# Stepwise edits to a minibinder against a hemerythrin-like protein

Target, a hemerythrin-like domain-containing protein from Rhodospirillales: MNETEKLFDWKPEVSVGHLGLDGEHRYFIELINRLTLLLASNAGQQEIIELLALLEAETEIHFRHEEEILTDSGYPGIDDHAKRHRNLLGSIAAARHALESNPQDNAKADSKRIEYLRKEMMEHILSEDMNLRPHLGEGEAKR

Starting binder, 91 residues: MTRREARRRVRFFYFSLGEEERAEYKAGKSREERLAFLERYADEYAEYYPDLDDEAFREALRELLDYLEEGESGAAEFLFNPADELDAAAR

The two are predicted to dock like this:
Amino acid sequence: MNETEKLFDWKPEVSVGHLGLDGEHRYFIELINRLTLLLASNAGQQEIIELLALLEAETEIHFRHEEEILTDSGYPGIDDHAKRHRNLLGSIAAARHALESNPQDNAKADSKRIEYLRKEMMEHILSEDMNLRPHLGEGEAKR
Amino acid sequence: MTRREARRRVRFFYFSLGEEERAEYKAGKSREERLAFLERYADEYAEYYPDLDDEAFREALRELLDYLEEGESGAAEFLFNPADELDAAAR
Repeated sequence: MNETEKLFDWKPEVSVGHLGLDGEHRYFIELINRLTLLLASNAGQQEIIELLALLEAETEIHFRHEEEILTDSGYPGIDDHAKRHRNLLGSIAAARHALESNPQDNAKADSKRIEYLRKEMMEHILSEDMNLRPHLGEGEAKR
Repeated sequence: MTRREARRRVRFFYFSLGEEERAEYKAGKSREERLAFLERYADEYAEYYPDLDDEAFREALRELLDYLEEGESGAAEFLFNPADELDAAAR
């Protein structure tokens, strides 16, 4: 099975028009890509758990930053967006907890947990956050 | 800001660089030139984070450059496995 087909390369089309948020989104895409590669390379569960903990911590900070920007801009969907953020953070925590609670699980079980999380993260970045672009004209992405 | 926070911000900064910016920095012929490019981009990045004009951030940026010059495995060690920060992430 070709695991590289599950990796996402950053493209200008996914920019939300904000250099800071774009950098944060790109970092999360690369974190998820690294998780996918670690699972394909048969990395130990502890290494994956540690990377998930990093993803969880950084995502919480990113979501707070994004919500501050959207609130300041008057984004009308902020309540629904924040709710989706809370749900996604919960999904990351649940994936990490599942790996911590099942040390006997094999790489395939771990890969399925991460694949599900990847799909949720990508849908958020590639679909839901694209609705933010009209409200983030300040500092427009020229890069 | 703390060293941990600065390193986190530098990771976000690195990923805010587009392909043109990364090509320009890599075209630098000395460490001094490459650092100067990164610092210029960091000045622009700081407009999005007004509290980033901080010596800890600049120190972490120089540290990132040292890892980048060690190649892909060195860069990954800084960007995705910040060992001195894993204790804090466990909190």

The site was mostly helical. Binder helix 1 lay across target Glu24, Arg26, Tyr27 and Glu58. Helix 3 and the following loop met target His18, Leu19, Gly20 and Arg143, while helix 5 reached target Tyr27, Glu30, Leu31 and Arg34.

All structures and binding outcomes were computed, and none was measured. Each step edited the baseline, meaning the best design up to that point, and was compared with it.

## Step 1: Y45F

Y45F, in helix 3, was predicted to improve binding. Binder Tyr45 had only grazed target Gly20, whereas Phe45 rested against target Leu19, and binder Tyr41 gained contact with target Arg143. Removing the hydroxyl probably suited the ring to its nonpolar leucine neighbour. The edit was carried forward.

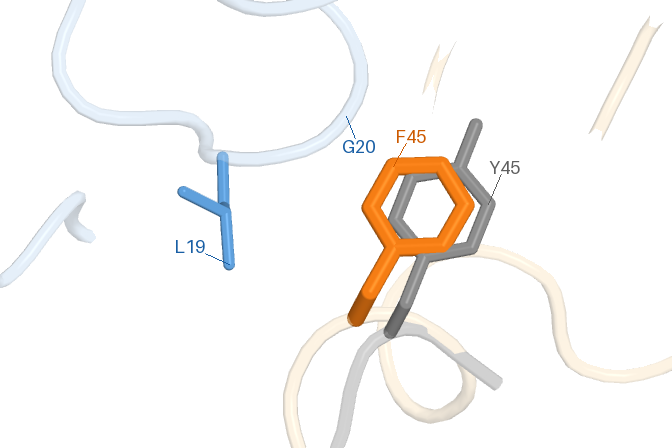
Y45F beside target Leu19 and Gly20, with the old side chain gray, the new one orange and target residues blue. Only one of the repeated predictions is pictured each time, with dashes for its possible hydrogen bonds; some don't hold up in repeat predictions, and the text doesn't count them.

## Step 2: F45H and P82Q

Carrying F45H and P82Q, the binder was greatly impaired in predicted binding. His45 still touched target Leu19, and position 82 in helix 6 exchanged target Glu50 for Leu54. Binder Glu21 and Tyr41 lost target Arg143, and binder Glu44 lost Leu19. Both edits put polar groups beside leucines, so either could have been responsible. Neither was kept.

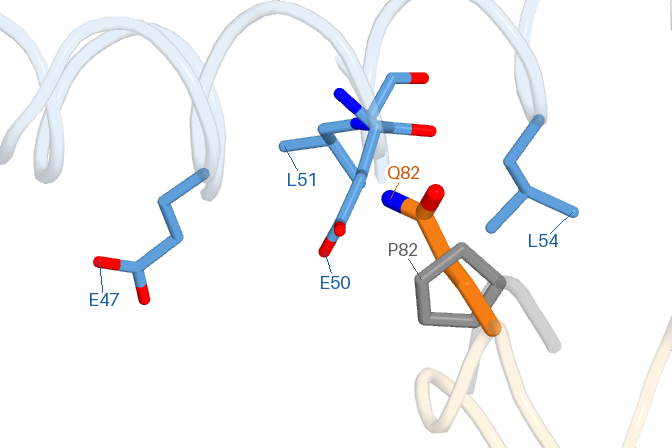
P82Q with target Glu47, Glu50, Leu51 and Leu54.

## Step 3: L79F and E85I

The L79F/E85I variant was compared with the baseline, and its predicted binding was better. Position 79 in helix 5 kept its backbone hydrogen bond to target Tyr27. In helix 6, Ile85 retained contact with target Leu54 while removing a negative charge near target Glu58. Binder Leu86 shifted from target Glu50 to Ala53 and Leu54. Less repulsion and a more hydrophobic contact offered a plausible explanation, although the edits were not separated. Both entered the baseline.

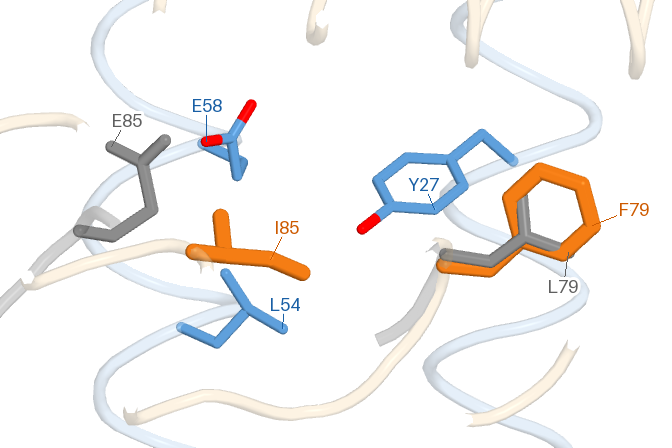
E85I and L79F with target Tyr27, Leu54 and Glu58, the old binder superposed on the new pose.

## Step 4: R8K and F79W

R8K with F79W was predicted to impair binding severely. Binder Arg8, in helix 1, had formed a salt bridge with target Glu58 and touched Ile61, while the Phe79 backbone had bonded to target Tyr27. The variant could not be placed reliably on the target. Lysine's shorter reach or tryptophan's bulk may have been at fault, and both edits were dropped.

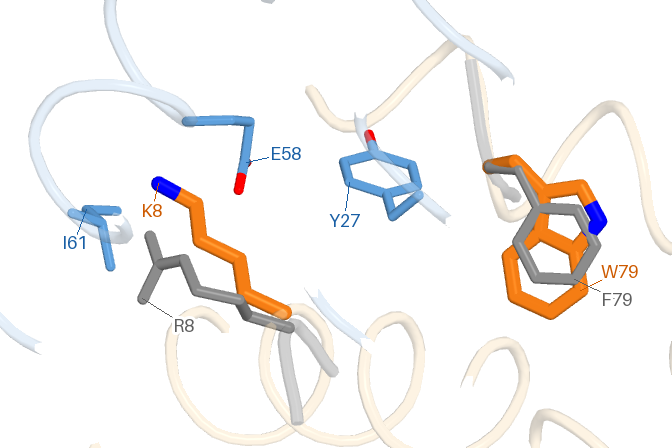
R8K and F79W with target Tyr27, Glu58 and Ile61.

## Step 5: Y48E and F80R

With Y48E and F80R, the binder was far weaker in predicted binding, and its position became uncertain. Tyr48 in helix 3 had covered target His18 and Leu19. Phe80 in helix 5 had nestled among target Tyr27, Glu30, Leu31 and Arg34. Each edit traded an aromatic ring for a charge, and this step could not apportion the loss. The baseline stood.

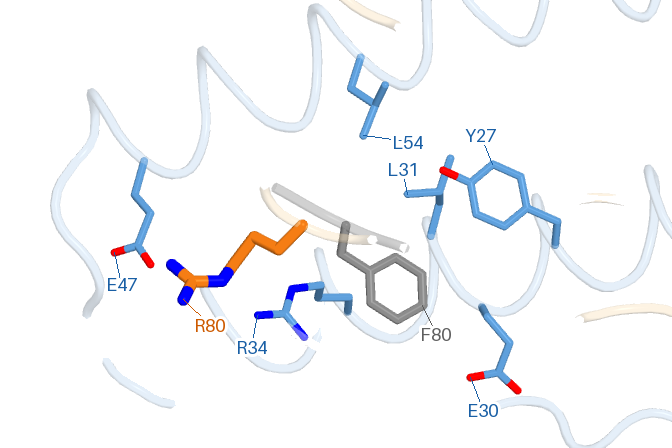
F80R on the earlier design's pose, with target Tyr27, Glu30, Leu31, Arg34, Glu47 and Leu54.

## Step 6: Y49F

The Y49F variant was assessed, and its predicted binding was far worse. Binder Tyr49, in the loop after helix 3, had hydrogen-bonded to target Glu24 and the Gly20 backbone while lying against Gly20 and His65. Phe49 held no stable target contact, and the salt bridge from binder Glu44 to target Arg143 disappeared. The hydroxyl apparently anchored this loop, so tyrosine was retained.

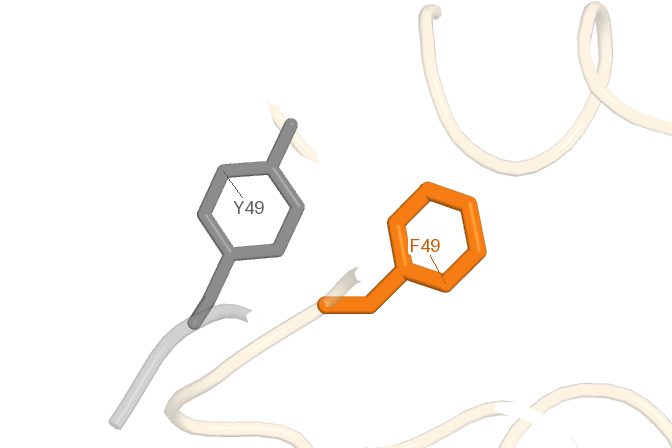
Y49F with the old binder superposed on the new pose and no target residue near enough to draw.

## Step 7: F15Y and F80R

F15Y with F80R was predicted to weaken binding greatly, and no dependable complex emerged. Binder Phe15, in helix 1, had lain along target Gly23, Arg26, Tyr27 and Glu30. Because F80R again removed the ring beside target Leu31 and Arg34, the effect of the added hydroxyl at position 15 remained unknown. Both edits were discarded.

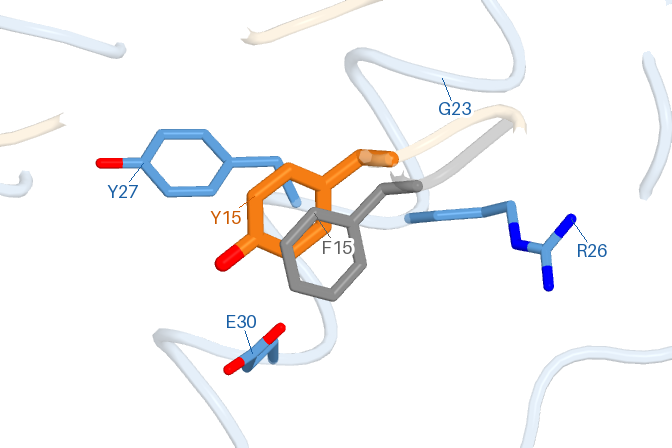
F15Y with target Gly23, Arg26, Tyr27 and Glu30.

## Step 8: F45Y and L86F

Carrying F45Y and L86F, the binder fell far below the baseline in predicted binding. Tyr45 kept target Leu19 but lost Gly20, and Phe86 did not maintain the leucine's contacts with target Ala53 and Leu54. Binder Tyr41 and Glu44 released target Arg143, and binder Tyr48 released His18. The restored hydroxyl, the bulkier residue in helix 6, or both may have disturbed the fit. Neither edit was kept.

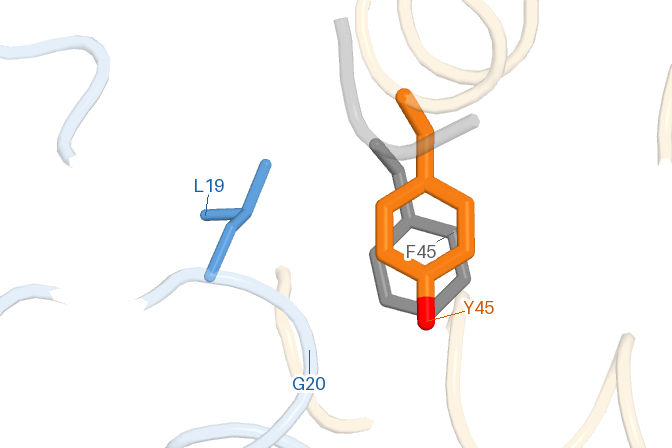
F45Y with target Leu19 and Gly20.

## Step 9: F80D

The F80D variant was set against the baseline, and its predicted binding was far worse, with no trustworthy placement. Aspartate was probably too short and polar to replace the binder's ring against target Tyr27 and Leu31, and it may also have been repelled by target Glu30. Phe80 stayed.

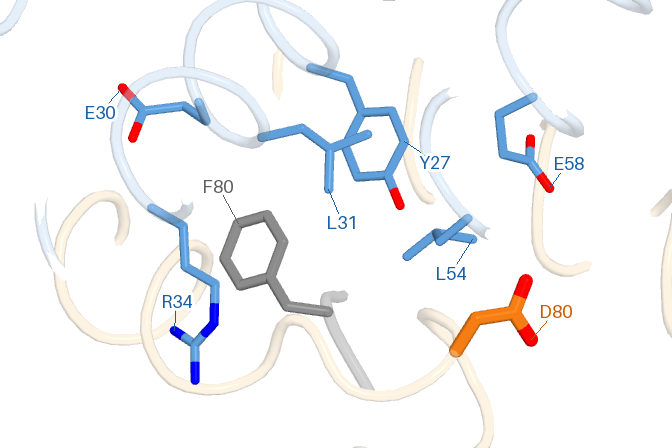
F80D on the earlier design's pose, with target Tyr27, Glu30, Leu31, Arg34, Leu54 and Glu58.

## Step 10: S16L and F45M

S16L with F45M was predicted to impair binding heavily, leaving the binding mode unresolved. Binder Ser16, in helix 1, and Phe45 had both touched target Leu19, with Phe45 also reaching Gly20. Leucine may have crowded this spot, or flexible methionine may have substituted poorly for a flat ring. The baseline was unchanged.

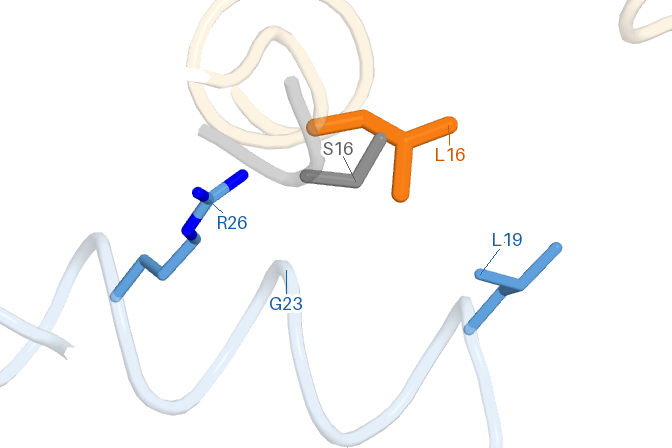
S16L with target Leu19, Gly23 and Arg26.

## Step 11: P82A and I85R

Bearing P82A and I85R, the binder was impaired in predicted binding. Pro82 had touched target Glu50 and Leu54, and Ile85 had also touched Leu54, but neither replacement engaged the target steadily. Binder Phe80 lost target Tyr27, and binder Glu21 and Tyr41 lost Arg143. Helix 6 seemed to need nonpolar bulk against Leu54, and the pair was rejected.

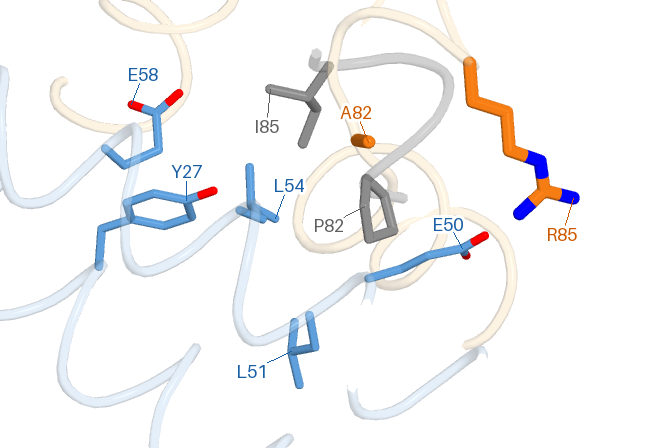
P82A and I85R with target Tyr27, Glu50, Leu51, Leu54 and Glu58.

## Step 12: F80R

F80R was evaluated alone, and its predicted binding was far worse, again without a reliable pose. This edit could therefore have accounted for steps 5 and 7 by itself. Since both charges fared badly, the pocket formed by target Tyr27, Glu30, Leu31 and Arg34 appeared to favor an uncharged ring despite its charged residues. Phe80 was retained.

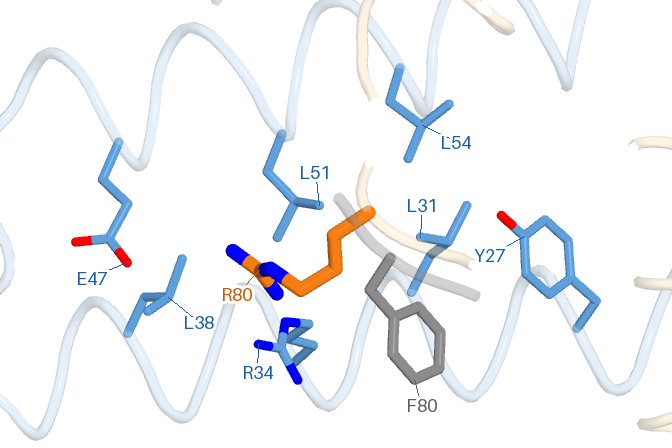
F80R on the earlier design's pose, with target Tyr27, Leu31, Arg34, Leu38, Glu47, Leu51 and Leu54.

## Step 13: Y48K

Y48K was predicted to reduce binding sharply, and the binder could not be positioned with confidence. Tyr48 had presented a broad aromatic face to target His18 and Leu19, which a flexible, charged lysine probably could not reproduce. The edit was dropped.

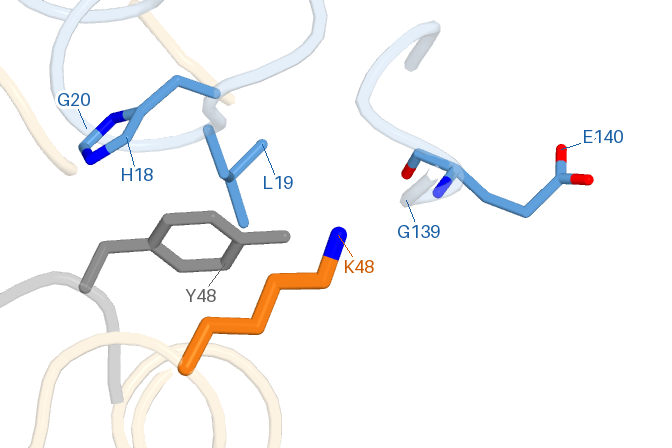
Y48K on the earlier design's pose, with target His18, Leu19, Gly20, Gly139 and Glu140.

## Step 14: L17W and Y41L

Carrying L17W and Y41L, the binder was much poorer in predicted binding. Trp17, in the loop after helix 1, preserved the backbone hydrogen bond to target Arg26. Leu41 in helix 3 lost the tyrosine's contact with target Arg143, as did binder Glu21, and the Glu44 salt bridge broke. Release of Arg143 may have contributed, but neither edit could be singled out, and neither was kept.

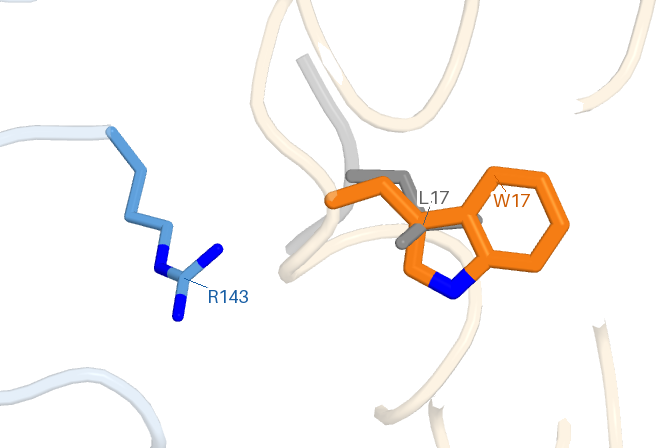
L17W with target Arg143.

## Step 15: F12Y and D87A

The F12Y/D87A variant was compared with the baseline, and its predicted binding was better. Tyr12 in helix 1 stayed against target Glu24 and Tyr27 and added a hydrogen bond to target Glu58, while binder Arg11 lost its salt bridge to that glutamate. Binder Phe15 lost target Gly23, and binder Glu21 lost Arg143. Loop position 87 had no lasting target contact before or after. The new hydrogen bond was a plausible cause, though removing an aspartate from near an acidic target might also have helped. Both edits were carried forward.

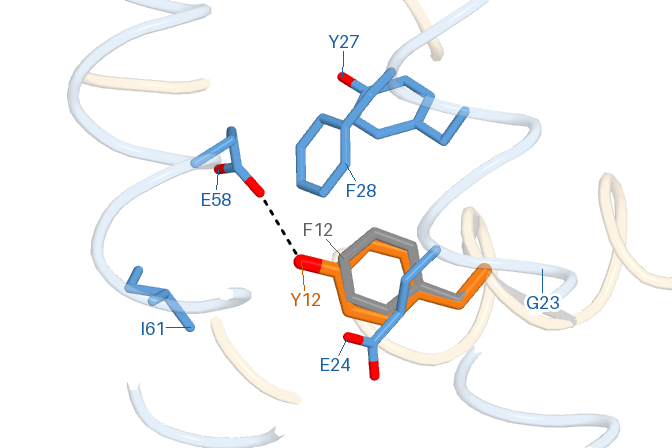
F12Y with target Gly23, Glu24, Tyr27, Phe28, Glu58 and Ile61.

## Step 16: F45Y

F45Y alone was predicted to impair binding greatly. Tyr45 still touched target Leu19, but binder Glu44 lost Leu19 and its salt bridge to target Arg143, and binder Tyr48 lost His18. Regained contacts from binder Arg11 to target Glu58 and from Phe15 to Gly23 did not compensate. The hydroxyl seemed to unsettle helix 3, consistent with steps 1 and 8, so Phe45 remained.

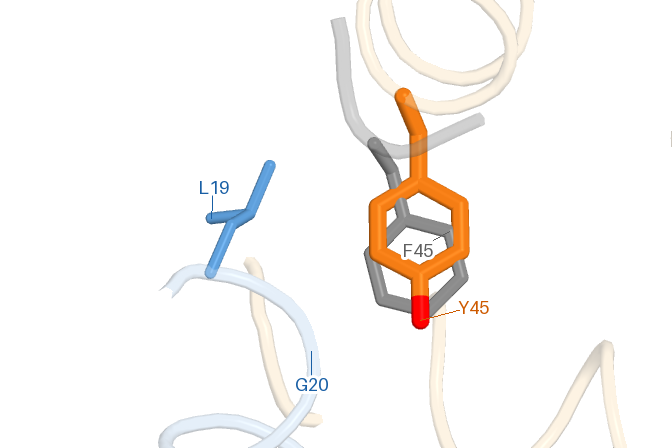
F45Y with target Leu19 and Gly20.

## Step 17: R22L and L86V

With R22L and L86V, the binder was weaker in predicted binding. Leu22 in helix 2 removed a positive charge near target Arg26 but made no steady contact. The shorter Val86 no longer reached target Ala53 and Leu54, a loss that may have outweighed any relief of repulsion. Elsewhere, binder Arg11 gained bonds to target Tyr27 and Glu58, while binder Phe80 lost Tyr27 and Pro82 lost Glu50 and Leu51. The baseline stood.

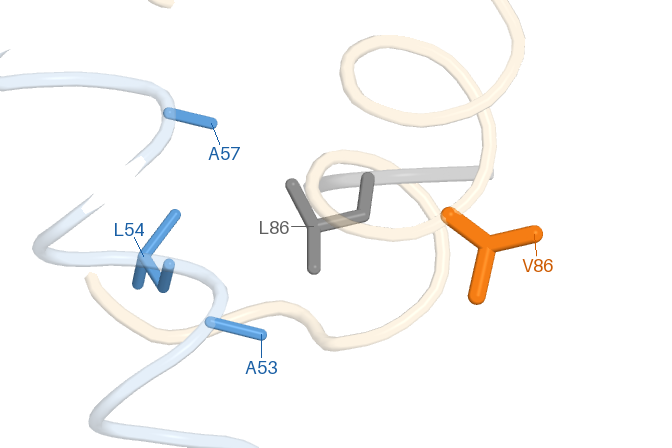
L86V with target Ala53, Leu54 and Ala57.

## Step 18: E77A

The E77A variant was assessed, and its predicted binding was about the same. Neither side chain at this helix 5 position engaged the target consistently. The shifts around binder Arg11, Phe80 and Pro82 resembled those in step 17, suggesting that they mattered little in themselves. The edit was not adopted.

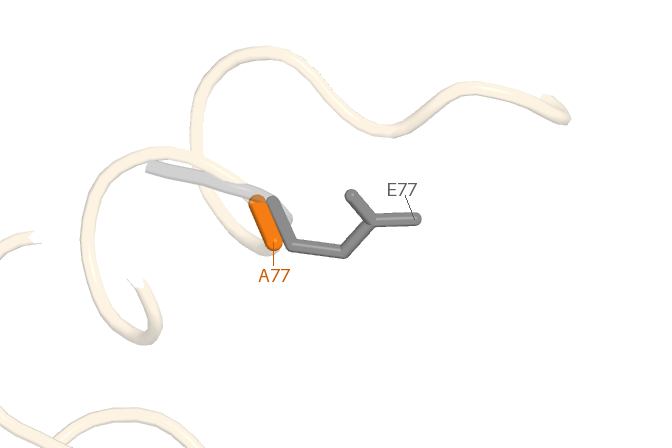
E77A, with no target residue close enough to be shown.

## The resulting design

The best design came from step 15 and carried F12Y, Y45F, L79F, E85I and D87A. Its predicted binding was far better than that of the starting binder, and its interface was modelled with confidence.

Final binder: MTRREARRRVRYFYFSLGEEERAEYKAGKSREERLAFLERYADEFAEYYPDLDDEAFREALRELLDYLEEGESGAAEFFFNPADILAAAAR

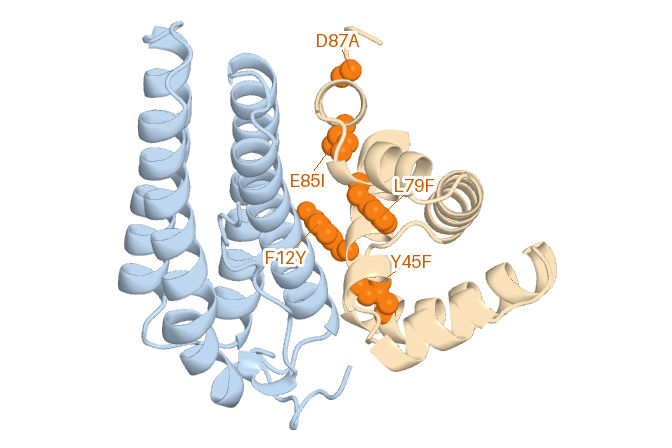
The final complex, with the target pale blue, the binder pale orange and side chains that differ from the start as orange spheres.

## What the predictions favored at this site

Single edits gave the clearest evidence for aromatic residues at binder positions 45, 48, 49 and 80. The predictions favored phenylalanine at 80, against target Tyr27 and Leu31, and tyrosine at 48, over target His18 and Leu19. Hydroxyl preference depended on the neighbours: Phe45 was favored beside target Leu19, but Tyr49 was favored where it could bond to target Gly20 and Glu24.

Paired edits gave more tentative support to Tyr12, bonding with target Glu58, and to nonpolar Pro82, Ile85 and Leu86 around target Leu54. The final model also retained salt bridges from binder Arg8 to target Glu58 and from binder Glu44 to target Arg143, along with binder Phe15 against target Arg26, Tyr27 and Glu30.

The predictions argued against charges at binder positions 48 and 80, adding a hydroxyl at 45 and removing the one at 49. Less firmly, they disfavored changes that pulled helix 6 away from target Leu54 or released target Arg143 from helix 3.